Client: How does a small helical binder grip a surface where leucine and valine sit among charged side chains? The target is a gamma-glutamylcyclotransferase family protein from flowering plants.

Target sequence: MGSEAKEEVAVVFTYGTLKKGFHNHRVLEELMATGEAAFLGRCRTSIRYPLVCGPYRVPFLLDLPGSGRLVSGELYSVTSERALSLLDELEGTSRGHYQRRPIEVVELVDGEEEEEEEDEGEGRKRRKTRRAEAYYADGGYAMEMWDKCGRMGHGSYTAEVARGYVKRGDRPPNLSFLHHIRCFLSSS

Starting 92-residue binder: SPADYLEREEARVKEIFAEDAMAALVAAFEVLDQILVAIEALSERGGDSEEFRRLIEIQARMLALRERIDARLAEEGIGPSAYDEAVEEAAA

This is the structural model for those sequences.
């Protein structure tokens, strides 16, 4: 493959199990092997968002801008509608699990991220931002989930935060993901 | 193999669709769920790349089939939300 520019259909910010080293990353690896996706680098959200764990330690980014923390993740270009549809199905967008919506991120170049200073009065250089899309928790339960998690968000879905993750095949077989979310929200 | 099994399930959904669009939609959701389980299981094991590619292909075809089923149900006046509620209640 030469240095030819690719026409992308979406740029996706990943913060959870699609990240390198996590349970679903191989989906992205296969899409990259067929030329339908490419890794663009590490990144972080430009503003705060809640990142929490729900049922089975599944990660949820909540579309509640200004709350939580700056969230670290990975940025991928997606170059086919087929590939985007496969990611949407993995995230259950047609079933109300997650919704793909815009997000603004700061790309982090390897070896160049040294400091993160938010001093409003100082001349710290602002990092360049990029528009992408993220899979947010569906709006139908996002606020309830934030409250259920004590309004305490993570900065990253690390291996430690993910400890105890239960993959799909190990969950009760006769219950939908939305059922598990509703049970999680209802537990006391 | 999981892909062999799921291709047979795909064929079964197509047969159901010829007679009953709502039954086909329920069956399609079941197959799509099984595909996601297989994909995640194979992702964890790091298994055969050809098998993984086949699962992705089956998923793409099932999504296209689901769209055809949805369109037929819409012509019959049945929207996806009515199905989702019925499936949830039946599973409880």
């Amino acid at each position: 493959m030469g240095s030819e520019a690719k026409e992308e259909v979406a740029v996706v910010f990943t913060y959870g199990t699609l990240k390198k080293g996590f349970h679903n990353h191989r989906v992205l690896e296969e899409l990259m092997a067929t030329g339908e996706a490419a890794f663009l680098g590490r990144c972080r959200t430009s503003i705060r968002y809640p990142l929490v764990c729900g049922p089975y330690r599944v990660p949820f980014l909540l579309d509640l801008p200004g709350s939580g923390r700056l969230v670290s993740g990975e940025l991928y270009s997606v170059t086919s509608e087929r590939a985007l549809s496969l990611l949407d199905e993995l995230e259950g967008t047609s079933r109300g699990h997650y919704q793909r919506r815009p997000i603004e991120v700061v790309e982090l170049v390897d070896g160049e991220e040294e400091e993160e200073e938010e001093d409003e009065g100082e001349g710290r250089k602002r990092r360049k931002t990029r528009r992408a899309e993220a899979y947010y928790a569906d709006g139908g339960y996002a606020m309830e989930m934030w409250d259920k998690c004590g309004r305490m968000g993570h900065g990253s879905y690390t291996a430690e935060v993910a400890r105890g993750y239960v993959k799909r095949g190990d969950r009760p077989p006769n219950l939908s993901f939305l059922h598990h979310i509703r049970c999680f929200l209802s537990s006391s | 193999s999981p892909a062999d099994y799921l291709e047979r399930e795909e064929a079964r959904v197509k047969e159901i669709f010829a007679e009953d669009a709502m039954a086909a939609l329920v069956a399609a959701f079941e197959v799509l769920d099984q595909i996601l389980v297989a994909i995640e299981a194979l992702s964890e094991r790091g298994g055969d790349s050809e098998e993984f590619r086949r699962l992705i292909e089956i998923q793409a075809r099932m999504l296209a089939l689901r769209e055809r089923i949805d369109a037929r149900l819409a012509e019959e006046g049945i929207g996806p939300s009515a199905y989702d509620e019925a499936v949830e209640e039946a599973a409880a």

Consultant: It has to cover the greasy patches while leaving the charges paired or in water. Every structure and outcome here is computed, with no measured affinity behind it.

Client: Trial 1 puts serine in place of Gly46, in a binder loop that grazes the target's Arg26. Gain, loss, or wash?

Consultant: A large predicted loss, with no reliable docking. Glycine may allow a turn that serine strains, so Gly46 stays.

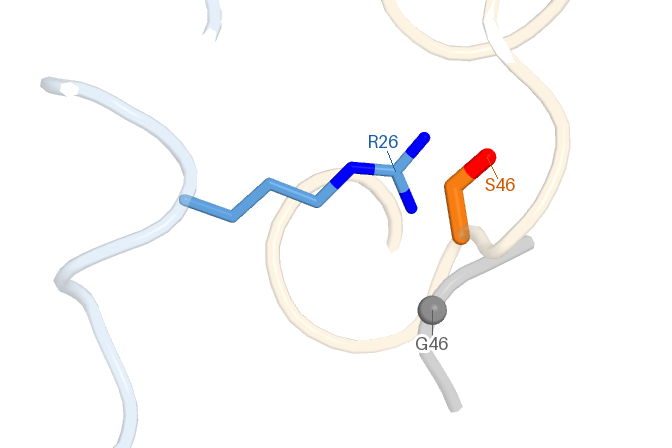
Serine (orange) in place of Gly46 (gray), overlaid on the earlier pose beside target Arg26 (blue). Each close-up shows one of several predicted models, with close polar atoms joined by dashes; some don't hold up in repeat predictions, and the text doesn't count them.

Client: Phe29, in the binder's second helix, rests against the target's Arg95. True or false: tyrosine in place of Phe29 changes binding very little.

Consultant: False; predicted binding deteriorates sharply, and the binder's placement becomes uncertain. The added hydroxyl may lack room or a partner.

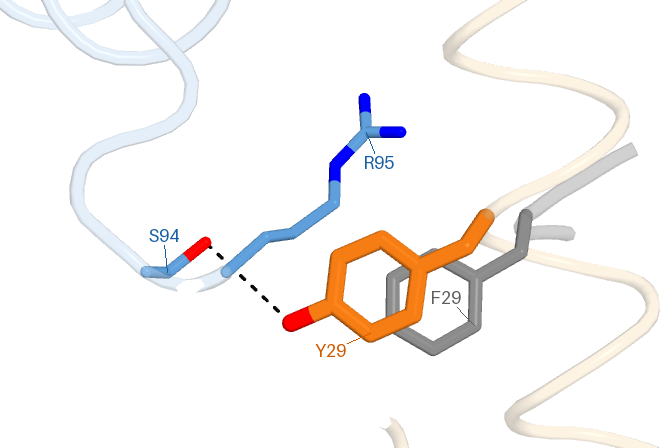
Tyrosine in place of Phe29, with target Ser94 and Arg95.

Client: Next come alanine in place of Glu40 and glutamine in place of Phe52. Glu40, in helix two, touches target Asn24 and Lys167, hydrogen-bonds to Tyr165 and the Arg168 backbone, and forms a salt bridge with Arg168. Phe52, in helix three, covers target Arg26, Val27 and Glu30. Good idea or bad?

Consultant: Bad; predicted binding drops steeply, leaving no convincing complex. Removing either the polar network or the aromatic cover could be responsible.

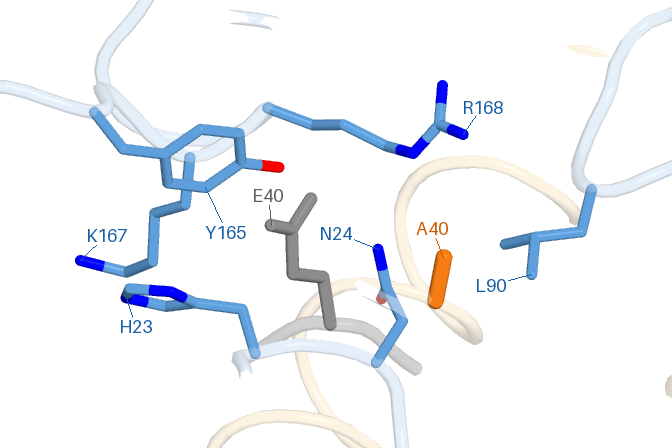
Alanine in place of Glu40, overlaid on the earlier pose with target His23, Asn24, Leu90, Tyr165, Lys167 and Arg168.

Client: A quick check on threonine in place of Ile39, which brushes target Val27 from helix two: gain, loss, or wash?

Consultant: A large computed loss, with no dependable fit. So light a contact hardly explains it, though isoleucine may support the binder's own fold.

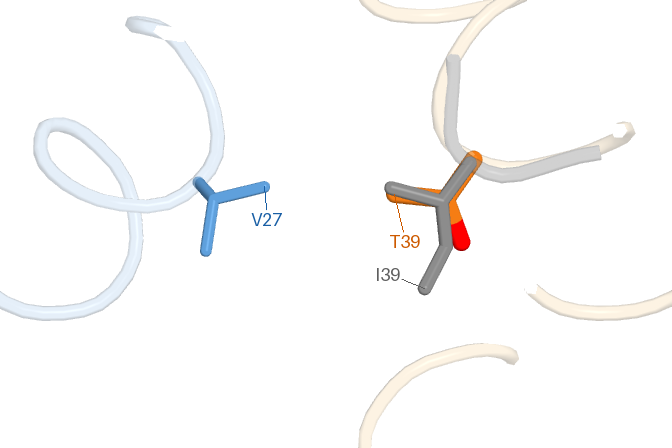
Threonine in place of Ile39, overlaid on the earlier pose beside target Val27.

Client: Leu63, in the binder's third helix, leans on target Glu89. True or false: isoleucine in place of Leu63 makes little difference.

Consultant: False; predicted binding improves, making this the best design so far. Isoleucine reaches target Ser85 and Leu86 as well as Glu89, so its branching probably suits that helix better. The binder's Arg66 also no longer sits near target Arg95, which may ease repulsion.

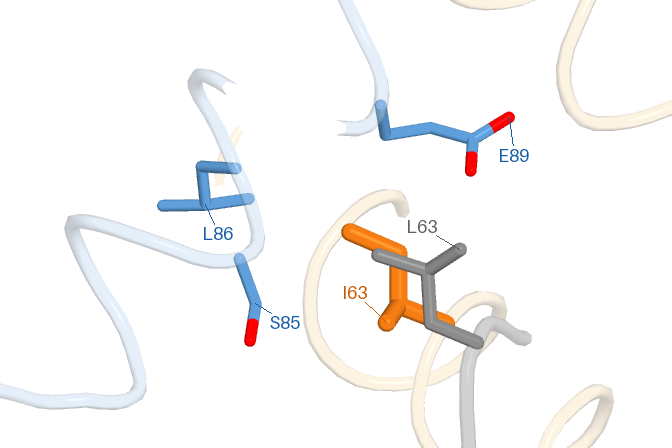
Isoleucine in place of Leu63, with target Ser85, Leu86 and Glu89.

Client: Building on that, helix two takes leucine in place of Glu40 and tryptophan in place of Ser43. Here Glu40 engages target His23, Tyr165, Lys167 and Arg168, while Ser43 meets target Arg26. Good idea or bad?

Consultant: Bad; modelled binding falls far, and no trustworthy arrangement emerges. Leucine cannot replace the carboxylate's bonds, and tryptophan may crowd the site, but their effects cannot be separated.

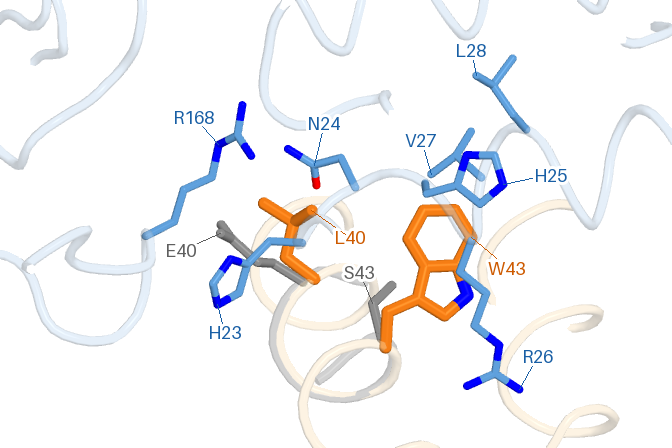
Leucine in place of Glu40 and tryptophan in place of Ser43, overlaid on the earlier pose with target His23 through Leu28 and Arg168.

Client: What about phenylalanine in place of Leu36, with glutamate in place of Phe52? Leu36, in helix two, contacts target Leu90 and Arg168, and Phe52 still covers target Arg26, Val27 and Glu30. Gain, loss, or wash?

Consultant: A large predicted loss, again without a credible complex. Glutamate could repel the target's Glu30 and leave Val27 uncovered, though the larger ring at binder position 36 may contribute.

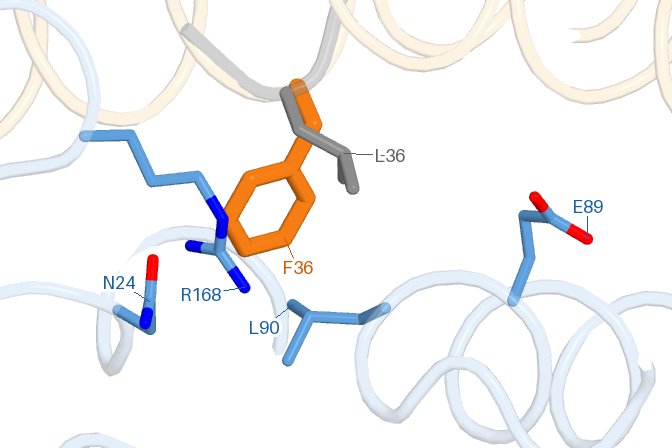
Phenylalanine in place of Leu36, overlaid on the earlier pose with target Asn24, Glu89, Leu90 and Arg168.

Client: In the best design so far, Ile56 of helix three touches target Val27 and Glu30. True or false: leucine in place of Ile56 changes little.

Consultant: False; computed binding improves, and Leu56 is carried forward with Ile63. It retains only the contact with target Glu30, so contacts don't explain the gain. Leucine's greater preference for helices might.

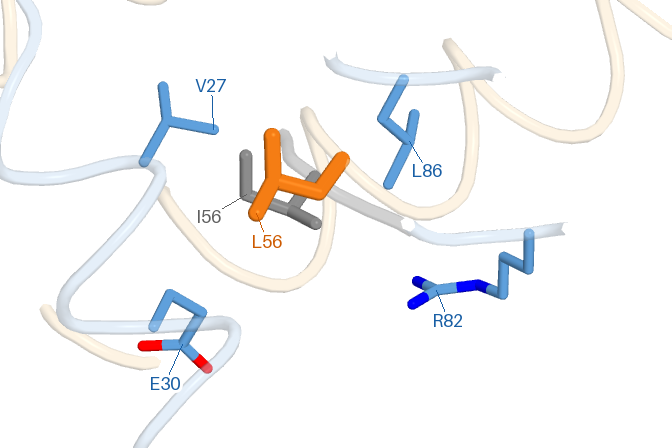
Leucine in place of Ile56, with target Val27, Glu30, Arg82 and Leu86.

Client: Helix two now gets glutamate in place of Asp33 and glutamine in place of Glu44. The originals form salt bridges with target Arg95 and Lys167, respectively. Good idea or bad?

Consultant: Bad; predicted binding drops, and neither is kept. Glu33 preserves its bridge, while Gln44 trades target Lys167 for a hydrogen bond to His23. The missing charge pair is a plausible cause, but the mutations come together and other contacts shift too.

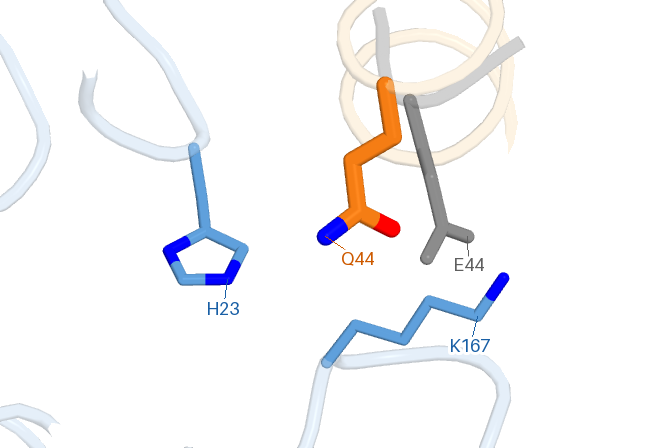
Glutamine in place of Glu44, with target His23 and Lys167.

Client: And isoleucine in place of Glu44 alone, at that same bridge to target Lys167: gain, loss, or wash?

Consultant: A large modelled loss. The binder docks differently, and Ile44 finds no lasting contact. Both replacements remove the negative charge, which suggests that it helps position helix two.

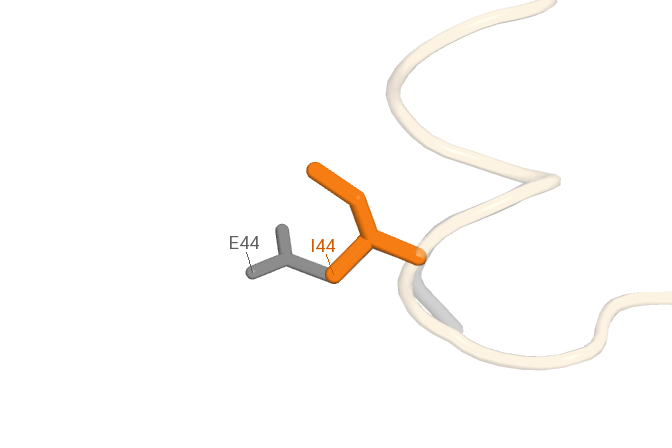
Isoleucine in place of Glu44, with the earlier binder overlaid on the variant's pose and no target residue near enough to draw.

Client: Ala82, in the binder's fourth helix, has no consistent target contact. True or false: threonine in place of Ala82 changes little.

Consultant: True, as predicted binding goes. Threonine only skims target Arg95, probably too lightly to matter, and alanine stays.

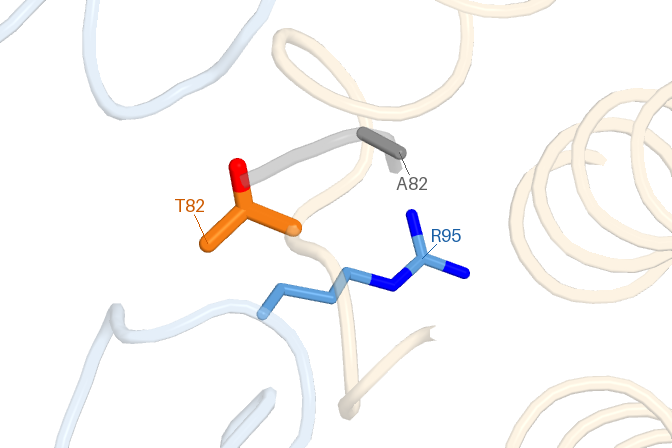
Threonine in place of Ala82 near target Arg95, with the earlier binder overlaid on the variant's pose.

Client: Next are aspartate in place of Ala41 and methionine in place of Gln59. Ala41, in helix two, has no regular target partner; Gln59, in helix three, touches target Leu86. Good idea or bad?

Consultant: Good; predicted affinity rises, and both join the best design so far. Asp41 forms a salt bridge with target Lys167, while Met59 spreads across target Leu86, Glu89 and Leu90. Charge pairing, hydrophobic burial or both could account for it.

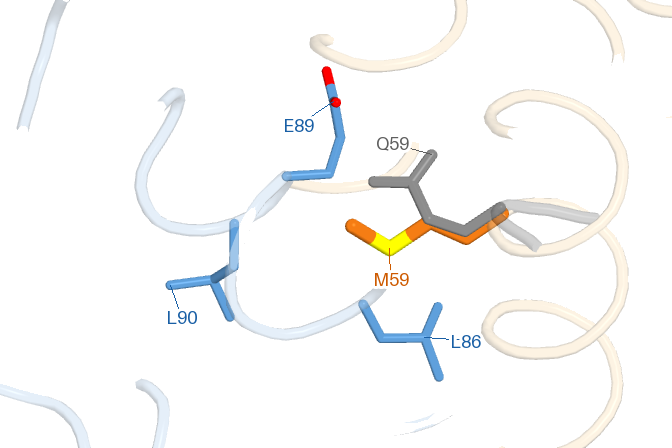
Methionine in place of Gln59, with target Leu86, Glu89 and Leu90.

Client: A quick check on serine in place of Asp33, the salt-bridge partner of target Arg95: gain, loss, or wash?

Consultant: A predicted wash, so Asp33 stays. Serine hydrogen-bonds to that arginine, as does the backbone of the binder's Phe29, perhaps compensating for the lost charge.

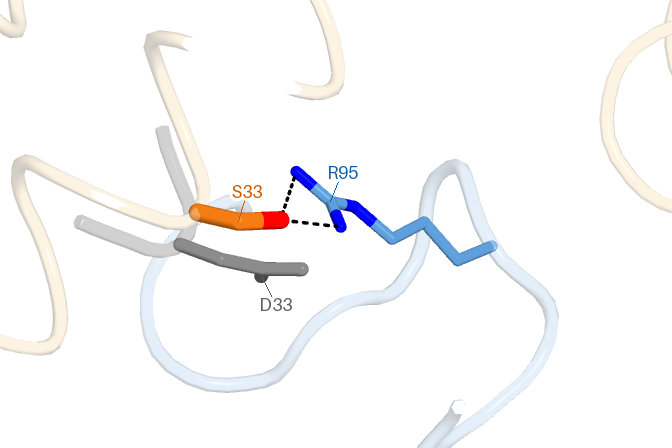
Serine in place of Asp33, with target Arg95.

Client: The binder's loop residue Asp48 just reaches target Arg26. True or false: glutamate in place of Asp48 changes little.

Consultant: True; computed binding is similar, and the mutation is not kept. Glutamate makes the same glancing contact. The binder's Ser49 gains a hydrogen bond to target Glu30, possibly offsetting contacts lost with target Arg26 and Tyr165.

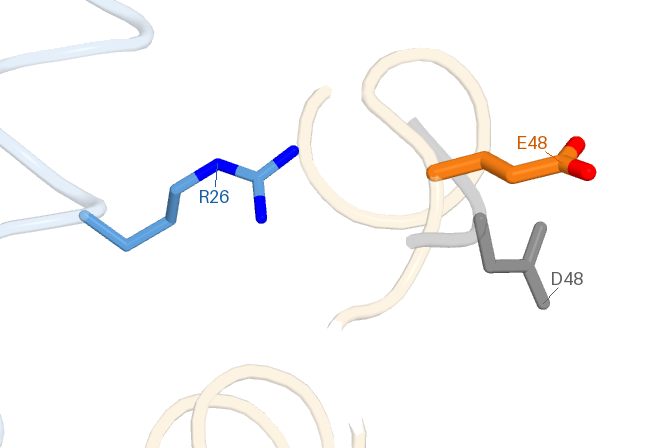
Glutamate in place of Asp48, with target Arg26.

Client: Consider phenylalanine in place of Leu36 with tryptophan in place of Met59. Leu36 lies against target Leu90 and Arg168, and Met59 against target Leu86, Glu89 and Leu90. Good idea or bad?

Consultant: Neither, really. Predicted binding holds steady, so the pair is not adopted. Both rings keep those partners and Phe36 adds target Asn24, but among other shifts the binder's Glu40 loses target Tyr165. Since Phe36 is tolerated here, its earlier companion, glutamate at position 52, looks the likelier cause of that loss, although the backgrounds differ.

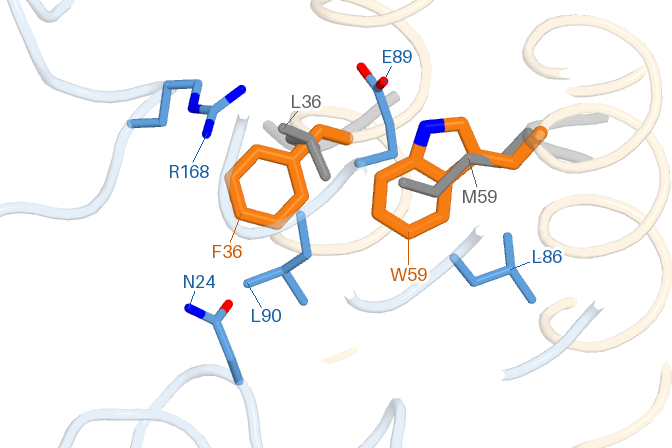
Tryptophan in place of Met59 and phenylalanine in place of Leu36, with target Asn24, Leu86, Glu89, Leu90 and Arg168.

Client: Which design ranks best overall?

Consultant: The one carrying Asp41, Leu56, Met59 and Ile63. It ranks far above the start, with a confidently predicted interface.

Its sequence: SPADYLEREEARVKEIFAEDAMAALVAAFEVLDQILVAIEDLSERGGDSEEFRRLLEIMARMIALRERIDARLAEEGIGPSAYDEAVEEAAA

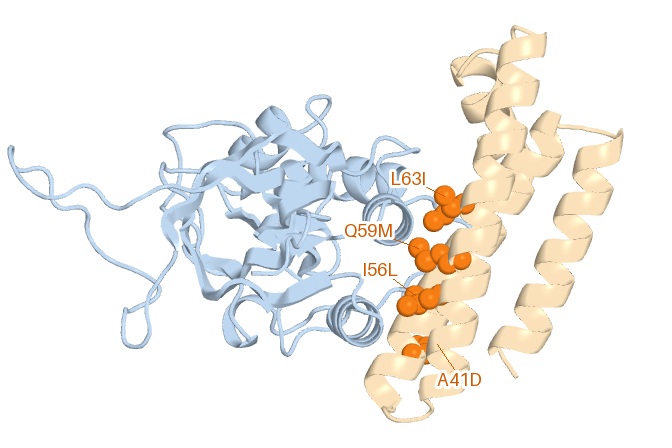
The whole final complex, with the target pale blue, the binder pale orange and side chains that differ from the start as orange spheres.

Client: So what does this target want from a binder?

Consultant: The predictions favor acidic side chains at binder positions 40, 41 and 44, facing the target's Lys167 and Arg168. They also favor hydrophobic ones at 36, 59 and 63 over the target helix bearing Leu86 and Leu90, with isoleucine preferred to leucine at 63. At binder position 56 that preference reverses. Phe52 covers target Arg26, Val27 and Glu30, while target Arg95 suits phenylalanine at 29 and aspartate or serine at 33.

They argue against serine at binder position 46, threonine at 39, tyrosine at 29 and removing the charge at 44. Replacing Glu40 with a nonpolar residue or Phe52 with a polar one also looks costly, though that evidence comes only from paired mutations. Larger rings at 36 and 59 together bring no predicted benefit.